# Designing a minibinder against SpoVG, one variant at a time

The target was the putative septation protein SpoVG from Bacteria.

Target sequence: MEITEVRVFPVNEEKLKAYVTITLDHCFVIRDLKVIHGNTGLFIAMPAKRRKDGTFKDIAHPLNSDTREKMERTILAEYDRELKKGGAAPARATGTDPHED

Starting binder, our first parent sequence: SRLKRRLIRIFIRILKRRSRRFLRIFLRSRRIQREFANRAAKLFRNVRSGRMTEIDKYEGVHFYRKAGGLSDGEATALFNALLREIRKLQ

Predicted starting complex, target first:
């Protein structure tokens, strides 16, 4: 299983830096991943829903550490490339809406 | 503080049921215990004040993954178990 596209939509809030959409093997899309600025650096949060009892369930997530690390390296590399384009979206979160797809 | 010690005891109970590997790491490291206690107390306050957000979940899960060497599923289960216990204290 291979990540064949990463789309990064910067928001540049204090903690939430971007929304992310990935495509797997040219044929499957996962939306609502997030780039989060944690205390020790950036990490990727998986799309999740809040359950009725107030707990959380990831809609999609890696099953092992090797997969998690590969996903994070790939996504964060694309995030860095997006920032080097001048971060055209940091002034407004509404310039690109990852929820429209 | 009394809240932080209570939350540590709660988390040890959770870890006994869910991750003996992380339990051993947790019991051996005062630094991890202290970081957990600070984060759990913040989570407790955010729940009490109605200010808990998905950011709390992301940060908590990330910490458990890194500190315990856990999968996403394991770390999320720990976060949810702690969250349920915190809600009982309200």
């Amino acid at each position: 299983m291979e990540i064949t596209e990463v789309r990064v939509f910067p928001v540049n809030e204090e903690k939430l830096k971007a929304y992310v959409t990935i495509t797997l093997d040219h044929c499957f899309v996962i939306r609502d991943l997030k780039v989060i600025h944690g205390n020790t650096g950036l990490f990727i949060a998986m799309p999740a829903k809040r359950r009725k009892d107030g707990t959380f369930k990831d809609i999609a997530h890696p099953l092992n550490s090797d997969t998690r690390e590969k996903m994070e390296r790939t996504i964060l590399a694309e995030y860095d490339r997006e920032l080097k384009k001048g971060g055209a979206a940091p002034a407004r979160a509404t310039g690109t809406d990852p929820h429209e797809d | 503080s009394r809240l932080k010690r209570r939350l540590i005891r709660i988390f040890i109970r959770i870890l006994k049921r869910r991750s003996r590997r992380f339990l051993r790491i947790f019991l051996r490291s005062r630094r991890i215990q202290r970081e957990f206690a600070n984060r759990a107390a913040k989570l407790f306050r955010n729940v009490r004040s109605g200010r808990m957000t998905e950011i709390d979940k992301y940060e908590g899960v990330h910490f458990y993954r890194k500190a315990g060497g856990l999968s996403d599923g394991e770390a999320t289960a720990l976060f949810n178990a702690l969250l349920r216990e915190i809600r009982k204290l309200q």

Everything that follows, structures and binding outcomes alike, was computed from models of the two proteins together; none of it was measured.

## Arg39→Asn and Leu83→Asn

Scoring of Arg39→Asn with Leu83→Asn against the target placed the pair below the parent sequence, in predicted binding. Arg39, on helix 3, had only grazed the target's Asn39, and its replacement touched nothing steadily. Leu83, on helix 5, had lightly met the target's Gly54, Thr55 and Phe56; asparagine there hydrogen-bonded to the backbone of Gly54. One plausible reading is that a polar side chain suits the neighborhood of Phe56 less well than a greasy one. The parent was kept.

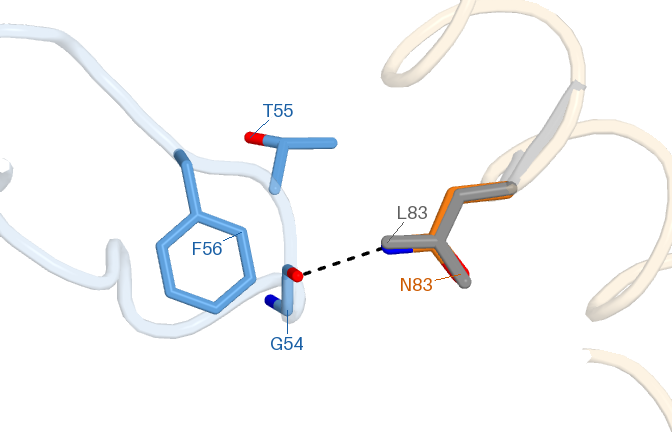
Close-up of Leu83→Asn, with the old side chain in gray, the new one in orange and the target's Gly54, Thr55 and Phe56 in blue. The close-ups each come from a single predicted structure, whose polar contacts are dashed; the discussion ignores those that don't recur across predictions.

## Met52→Leu and Ser71→Val

The variant with Met52→Leu and Ser71→Val probably binds more strongly, according to the model. Both positions are in loops. Met52 had lain against the target's Phe56; Leu52 moved to Arg50, and its backbone hydrogen-bonded to that residue. Ser71 had brushed Leu63, whereas Val71 settled against Asn64. Elsewhere, the binder's Thr76 gained a hydrogen bond to the target's Asp58, and Leu83 now met Phe56. The two mutations arrived together, so neither can claim the gain. Both were carried forward.

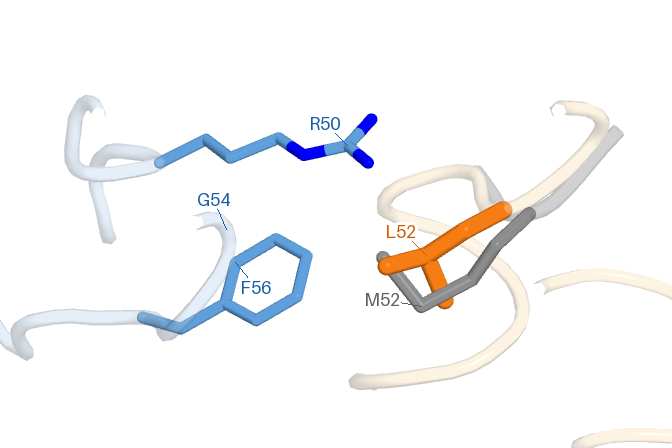
Close-up of Met52→Leu, with the target's Arg50, Gly54 and Phe56.

## Tyr58→Ala and Arg87→Met

Set against the new parent sequence, Tyr58→Ala with Arg87→Met was predicted to be better. On helix 4, Tyr58 had hydrogen-bonded to the target's Lys34 and lain against Lys34, Ile36, Phe43 and Ala45. Ala58 kept only Phe43. On helix 5, Arg87 had sat near the target's Arg50, positive beside positive; Met87 merely grazed Asp53 and Thr55. Losing that repulsion may have helped, though the pair doesn't let us separate the two effects. Leu52 also gained contact with Phe56, and Glu59 with Lys15. Both mutations joined the parent.

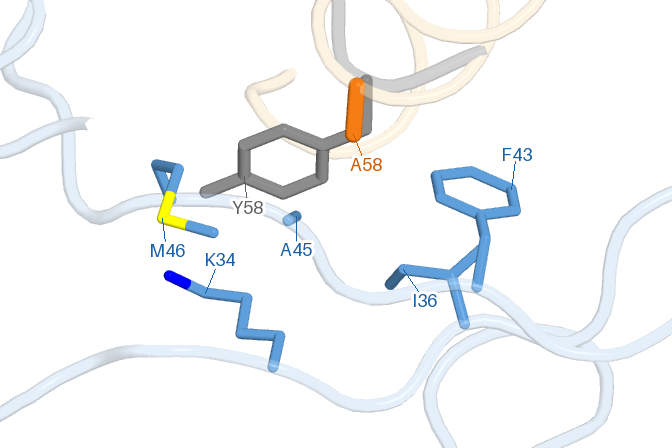
Close-up of Tyr58→Ala, with the target's Lys34, Ile36, Phe43, Ala45 and Met46.

## Leu52→Ala and Lys57→Glu

Looking at Leu52→Ala with Lys57→Glu, the predicted binding verdict was strongly unfavorable. Leu52 had rested on the target's Arg50 and Phe56; Ala52 held on to the backbone hydrogen bond to Arg50 but lost the side-chain contacts. Lys57, on helix 4, had formed a salt bridge with the target's Asp58. Glu57 still lay against Phe56, but now set a negative charge near that aspartate. The likely cost was this swap of attraction for repulsion, along with the smaller side chain at 52. The parent stood.

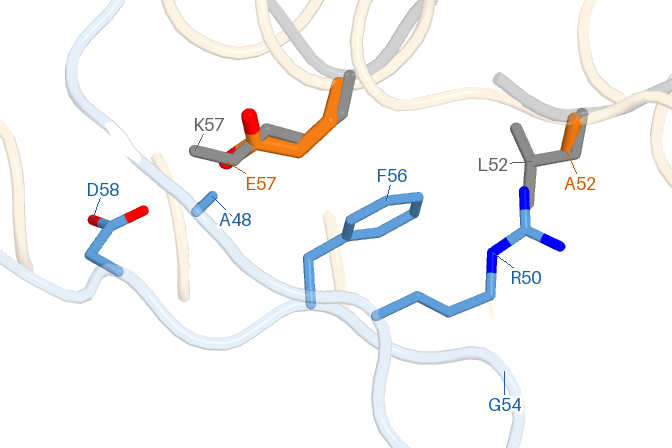
Close-up of Lys57→Glu and Leu52→Ala, with the target's Ala48, Arg50, Gly54, Phe56 and Asp58.

## His62→Asn and Val71→Ile

Against the target, His62→Asn with Val71→Ile made for an essentially unchanged binder, as predicted. Position 62, on helix 4, touched the target's Phe43 before and after. Position 71, in the loop ahead of helix 5, likewise stayed against Asn64. With the contacts preserved, a level result is unsurprising. The parent sequence was left as it was.

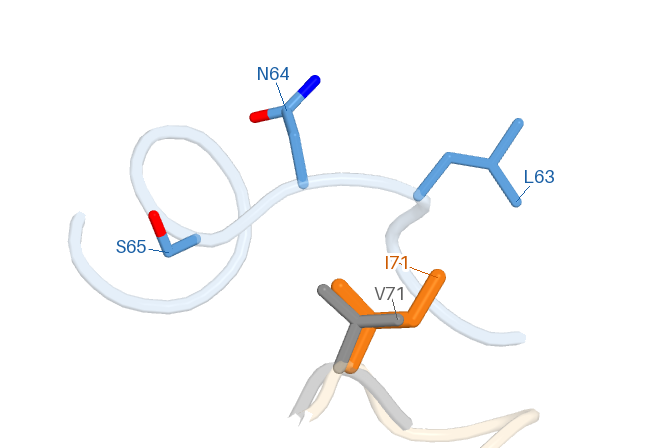
Close-up of Val71→Ile, with the target's Leu63, Asn64 and Ser65.

## Glu54→Trp and Arg65→Glu

Here was the binder carrying Glu54→Trp and Arg65→Glu, which was predicted to underperform the parent sequence. Glu54, at the start of helix 4, had formed a salt bridge with the target's Lys34 and touched Phe56. Trp54 lay instead against Leu16, Lys34 and Ile36. Further along the helix, Arg65 had sat by the target's Arg68 while pairing with Glu72; Glu65 paired with Arg68. New contacts appeared at both positions, so the contacts alone don't explain the loss. Neither mutation was kept.

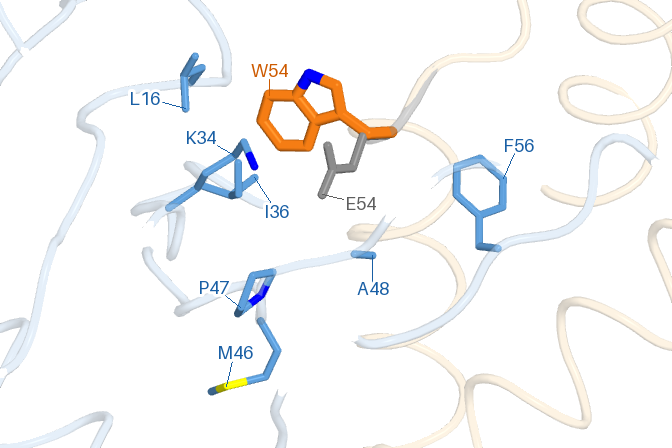
Close-up of Glu54→Trp, with target residues including Leu16, Lys34, Ile36 and Phe56.

## Leu52→Phe and His62→Ile

Scoring of Leu52→Phe with His62→Ile against the target placed it far below the parent sequence, again as a prediction. Phe52 kept leucine's neighbors, Arg50 and Phe56, and its backbone hydrogen-bonded to Arg50. Ile62 stayed against the target's Phe43. The losses showed up elsewhere: the binder's Glu59 left Lys15, and Leu83 left Phe56. Perhaps the bulkier ring at 52 disturbed its surroundings, but isoleucine at 62 came with it. The parent was unchanged.

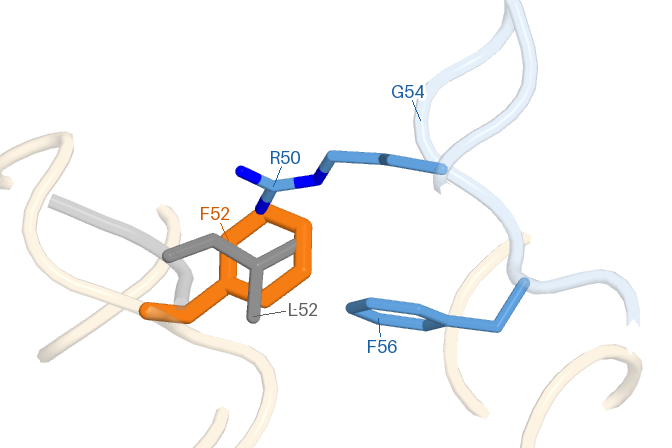
Close-up of Leu52→Phe, with the target's Arg50, Gly54 and Phe56.

## Glu54→Trp and Lys57→Met

The variant with Glu54→Trp and Lys57→Met probably binds less strongly, on the model's account. This time Trp54 lay against the target's Arg50 and Phe56, and the salt bridge to Lys34 was gone. Met57 touched Ala48 and Phe56 but, being uncharged, could not replace lysine's salt bridge with Asp58. That missing charge pair may be part of the cost, though tryptophan was present too. We went back to the parent.

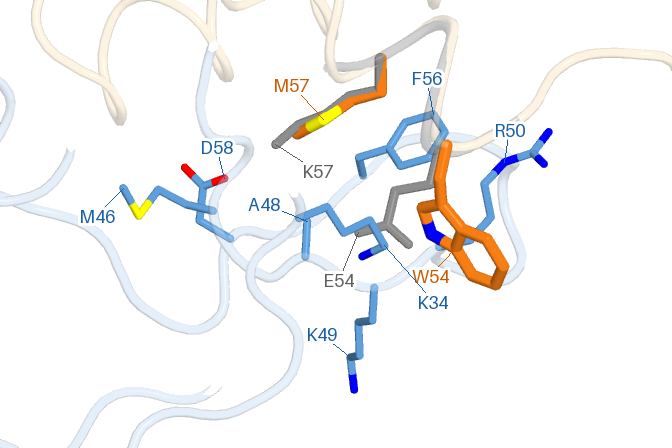
Close-up of Glu54→Trp and Lys57→Met, with target residues including Lys34, Ala48, Arg50, Phe56 and Asp58.

## Glu54→Val and Arg84→Lys

Set against the parent sequence, Glu54→Val with Arg84→Lys was predicted to be far worse. In the parent, Glu54 paired with the target's Lys34 and touched Phe56, while Arg84, on helix 5, lay against Thr55 with the target's Arg51 close by. For the variant, the model could not place the binder reliably, so there are no new contacts to discuss. The cause remains open, and the parent remained in place.

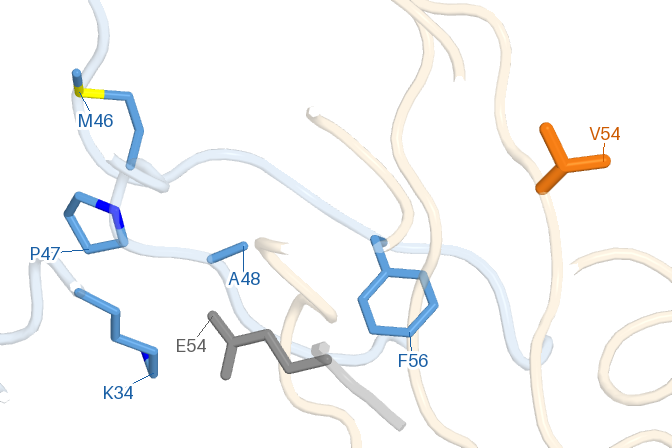
Close-up of Glu54→Val, laid onto the earlier design's pose, with target residues including Lys34, Ala48 and Phe56.

## Glu54→Ile and Asp72→Ser

Looking at Glu54→Ile with Asp72→Ser, the predicted binding verdict was strongly unfavorable. Asp72, at the start of helix 5, had formed a salt bridge with the target's Arg68 and rested on His61 and Pro62, despite having Asp58 nearby. Serine carries no charge, so it could not keep that salt bridge, which may have mattered. Again the binding pose was too uncertain to read new contacts from, and Ile54 was a second suspect. The parent held.

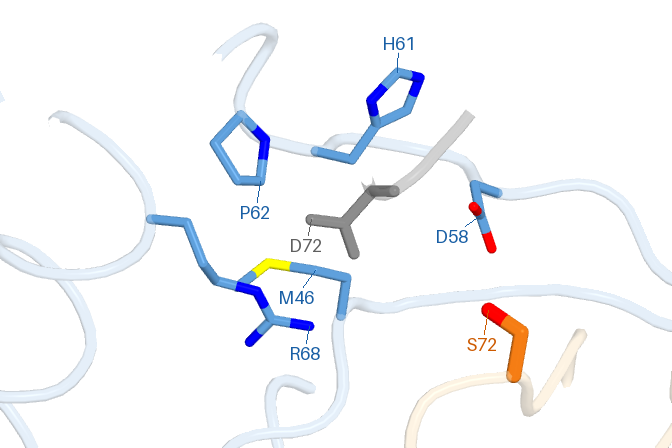
Close-up of Asp72→Ser, laid onto the earlier design's pose, with the target's Met46, Asp58, His61, Pro62 and Arg68.

## Lys42→Gln and Glu54→Ala

Against the target, Lys42→Gln with Glu54→Ala made for a binder predicted to be about the same. Lys42, on helix 3, had sat near the target's Lys15, charge against like charge; Gln42 made no lasting contact. Ala54 gave up the salt bridge to Lys34 and only skimmed Phe56. Relief at 42 might have offset a loss at 54, or neither may matter much. The parent sequence did not change.

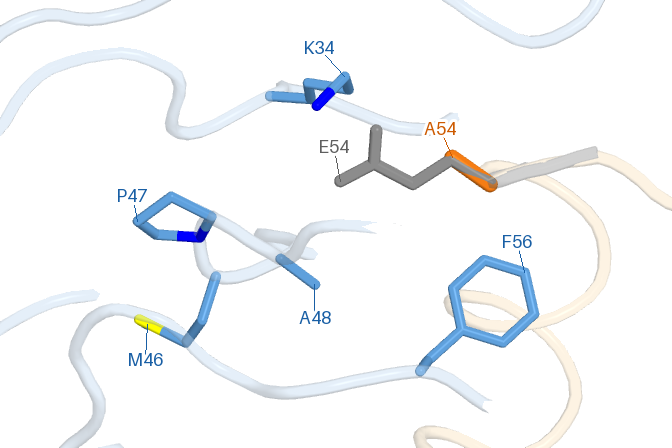
Close-up of Glu54→Ala, with target residues including Lys34, Ala48 and Phe56.

## Asn80→Ser and Leu83→Phe

Here was the binder carrying Asn80→Ser and Leu83→Phe, which the model expected to underperform the parent sequence. Both sit on helix 5. Asn80 had hydrogen-bonded to the backbone of the target's Phe56 and lain against Thr55; the shorter Ser80 only skimmed both. Phe83 traded Phe56 for Asp53 and Gly54 while keeping Thr55. Leu52 also lost Arg50 and Phe56. Serine's shorter reach is one possible reason. Neither mutation was adopted.

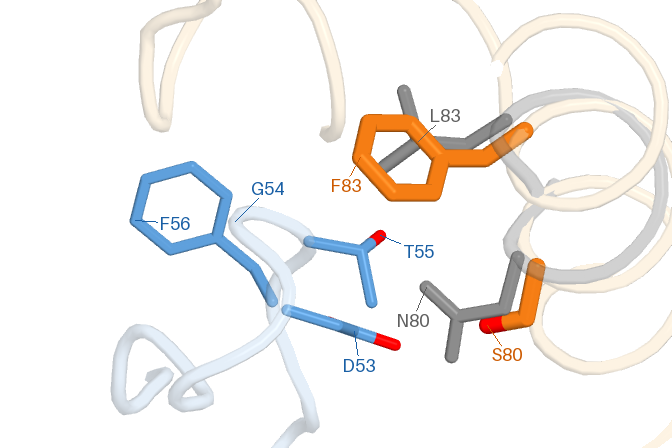
Close-up of Leu83→Phe and Asn80→Ser, with the target's Asp53, Gly54, Thr55 and Phe56.

## Asp72→Asn and Asn80→Ser

Scoring of Asp72→Asn with Asn80→Ser against the target placed it far below the parent sequence, by prediction. Asn72 hydrogen-bonded to the target's Asp58 and Arg68 and still touched His61, but the salt bridge to Arg68 was gone. Ser80 this time kept both Thr55 and the hydrogen bond to the backbone of Phe56. Val71 came away from Asn64. The lost charge at 72 is the likelier culprit, though not a proven one. The parent stayed.

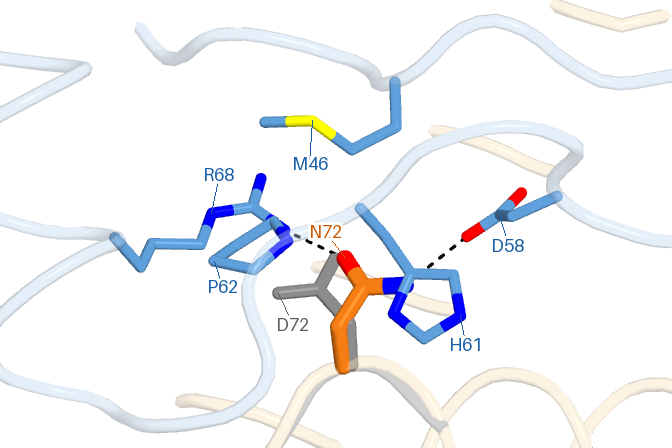
Close-up of Asp72→Asn, with the target's Met46, Asp58, His61, Pro62 and Arg68.

## Ile32→Arg and Val61→Thr

The variant with Ile32→Arg and Val61→Thr probably binds about as strongly, the model suggested. Ile32, on helix 3, and Val61, on helix 4, had no lasting contact with the target, and nor did their replacements. Positions away from the interface would be expected to have little say in binding. The parent was retained.

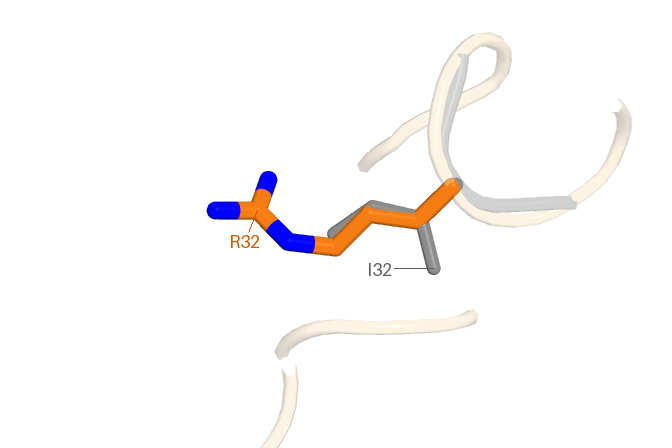
Close-up of Ile32→Arg, with no target residue close enough to be drawn.

## Thr53→Ala and Glu54→Lys

Set against the parent sequence, Thr53→Ala with Glu54→Lys was predicted to be roughly equivalent. Position 53, in the loop, grazed the target's Phe56 either way. Lys54 could no longer pair with the target's Lys34, but it hydrogen-bonded to the backbone of Ala48, and the binder's Ile55 picked up Ile36. Those new contacts may have made up for the lost salt bridge. The parent continued unaltered.

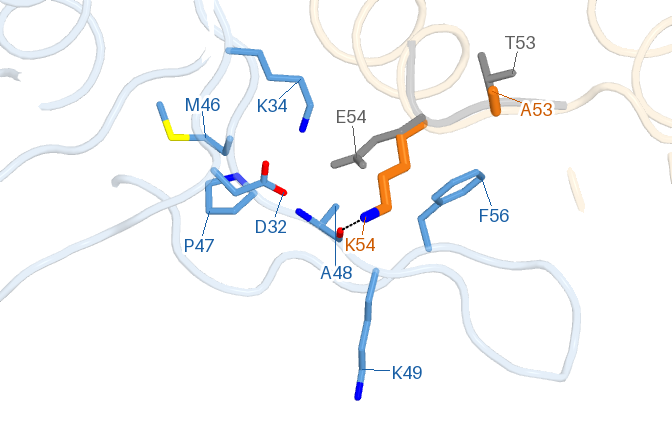
Close-up of Glu54→Lys and Thr53→Ala, with target residues including Lys34, Ala48, Lys49 and Phe56.

## Arg39→Gln and Asn80→Phe

Looking at Arg39→Gln with Asn80→Phe, the predicted binding verdict was strongly unfavorable. Gln39 dropped arginine's faint touch on the target's Asn39. Phe80 only skimmed Thr55 and Phe56, and its side chain cannot make the hydrogen bond that asparagine had made to the backbone of Phe56. That loss is a reasonable suspect. Leu52 shifted as well, leaving Arg50 and Phe56 for Thr55. The parent was not replaced.

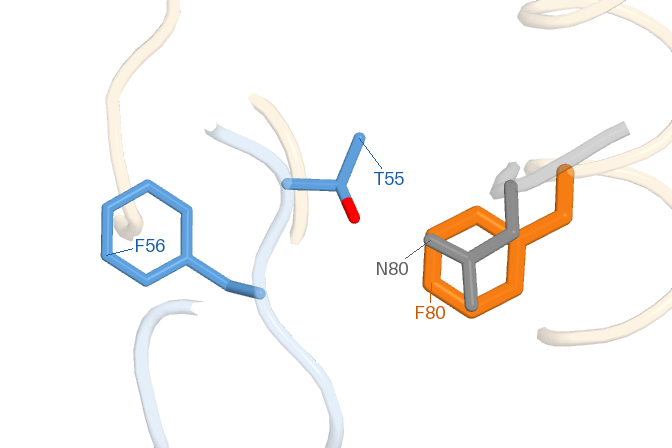
Close-up of Asn80→Phe, with the target's Thr55 and Phe56.

## Glu54→Ala and Arg65→Met

Against the target, Glu54→Ala with Arg65→Met made for a binder predicted to be much the same. Ala54 again gave up Lys34 and grazed Phe56. Met65 stayed against the target's Arg68 but lost arginine's salt bridge with Glu72. It also removed a positive charge from beside Arg68, which may have balanced the account. The parent sequence carried on.

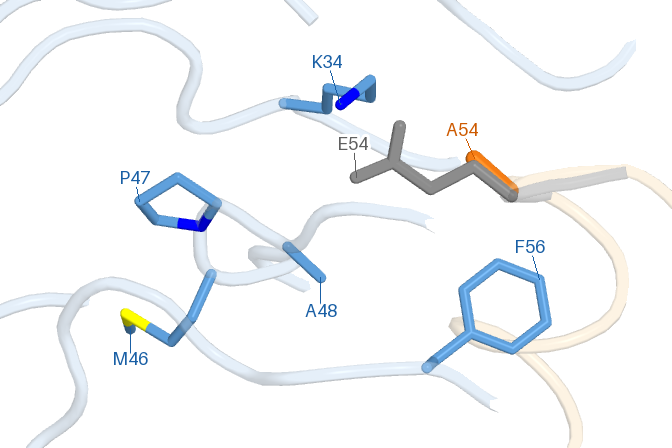
Close-up of Glu54→Ala, with target residues including Lys34, Ala48 and Phe56.

## Glu59→Asp and Asn80→Phe

Here was the binder carrying Glu59→Asp and Asn80→Phe, which was predicted to underperform the parent sequence by a wide margin. Glu59, on helix 4, had formed a salt bridge with the target's Lys15. The shorter Asp59 lost it and grazed Gly38 and Phe43. Phe80 rested on Thr55 without the hydrogen bond to the backbone of Phe56. Leu52 lost Arg50 and Phe56 once more. Either lost polar link could have contributed. Neither mutation was kept.

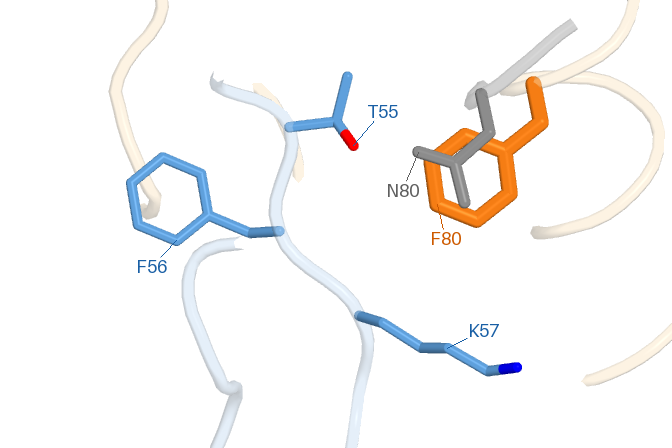
Close-up of Asn80→Phe, with the target's Thr55, Phe56 and Lys57.

## The best design

The best design was the parent carrying Met52→Leu, Ser71→Val, Tyr58→Ala and Arg87→Met, and it was predicted to bind far better than the starting binder.

Final sequence: SRLKRRLIRIFIRILKRRSRRFLRIFLRSRRIQREFANRAAKLFRNVRSGRLTEIDKAEGVHFYRKAGGLVDGEATALFNALLREIMKLQ

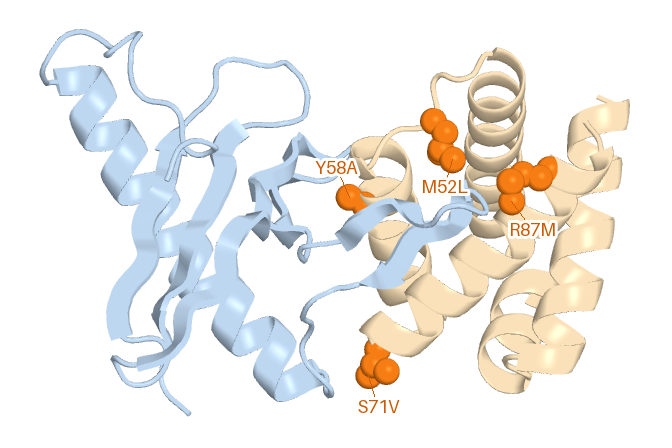
The whole final complex, target in pale blue and binder in pale orange, with the side chains that differ from the start as orange spheres.

## What this target wants from a binder

The predictions favor a binder that surrounds the target's Phe56 and matches the charges around it. Leucine looked best at 52: alanine and phenylalanine there both came with large predicted losses, each alongside another mutation. Leucine at 83 also looked worth keeping, since asparagine and phenylalanine each appeared in a losing pair.

At 80, the predictions favor asparagine, which reaches the backbone of Phe56; serine and phenylalanine never appeared in a variant that held level. For charge, they favor lysine at 57 facing Asp58, aspartate at 72 facing Arg68 and, more tentatively, glutamate at 59 facing Lys15. Changes at these positions always came in pairs, so the weight of each is uncertain.

Position 54 was more forgiving. Alanine and lysine were tolerated, while tryptophan, valine and isoleucine appeared only in losing pairs. Alanine at 58 and methionine at 87 arrived together in a predicted gain, so a large side chain at 58 does not seem necessary. Methionine at 65 and glutamine at 42 also passed in level pairs.

The things to avoid, then, are a negative charge at 57, loss of the negative charge at 72, and bulk at 80 in place of a side chain that can hydrogen-bond.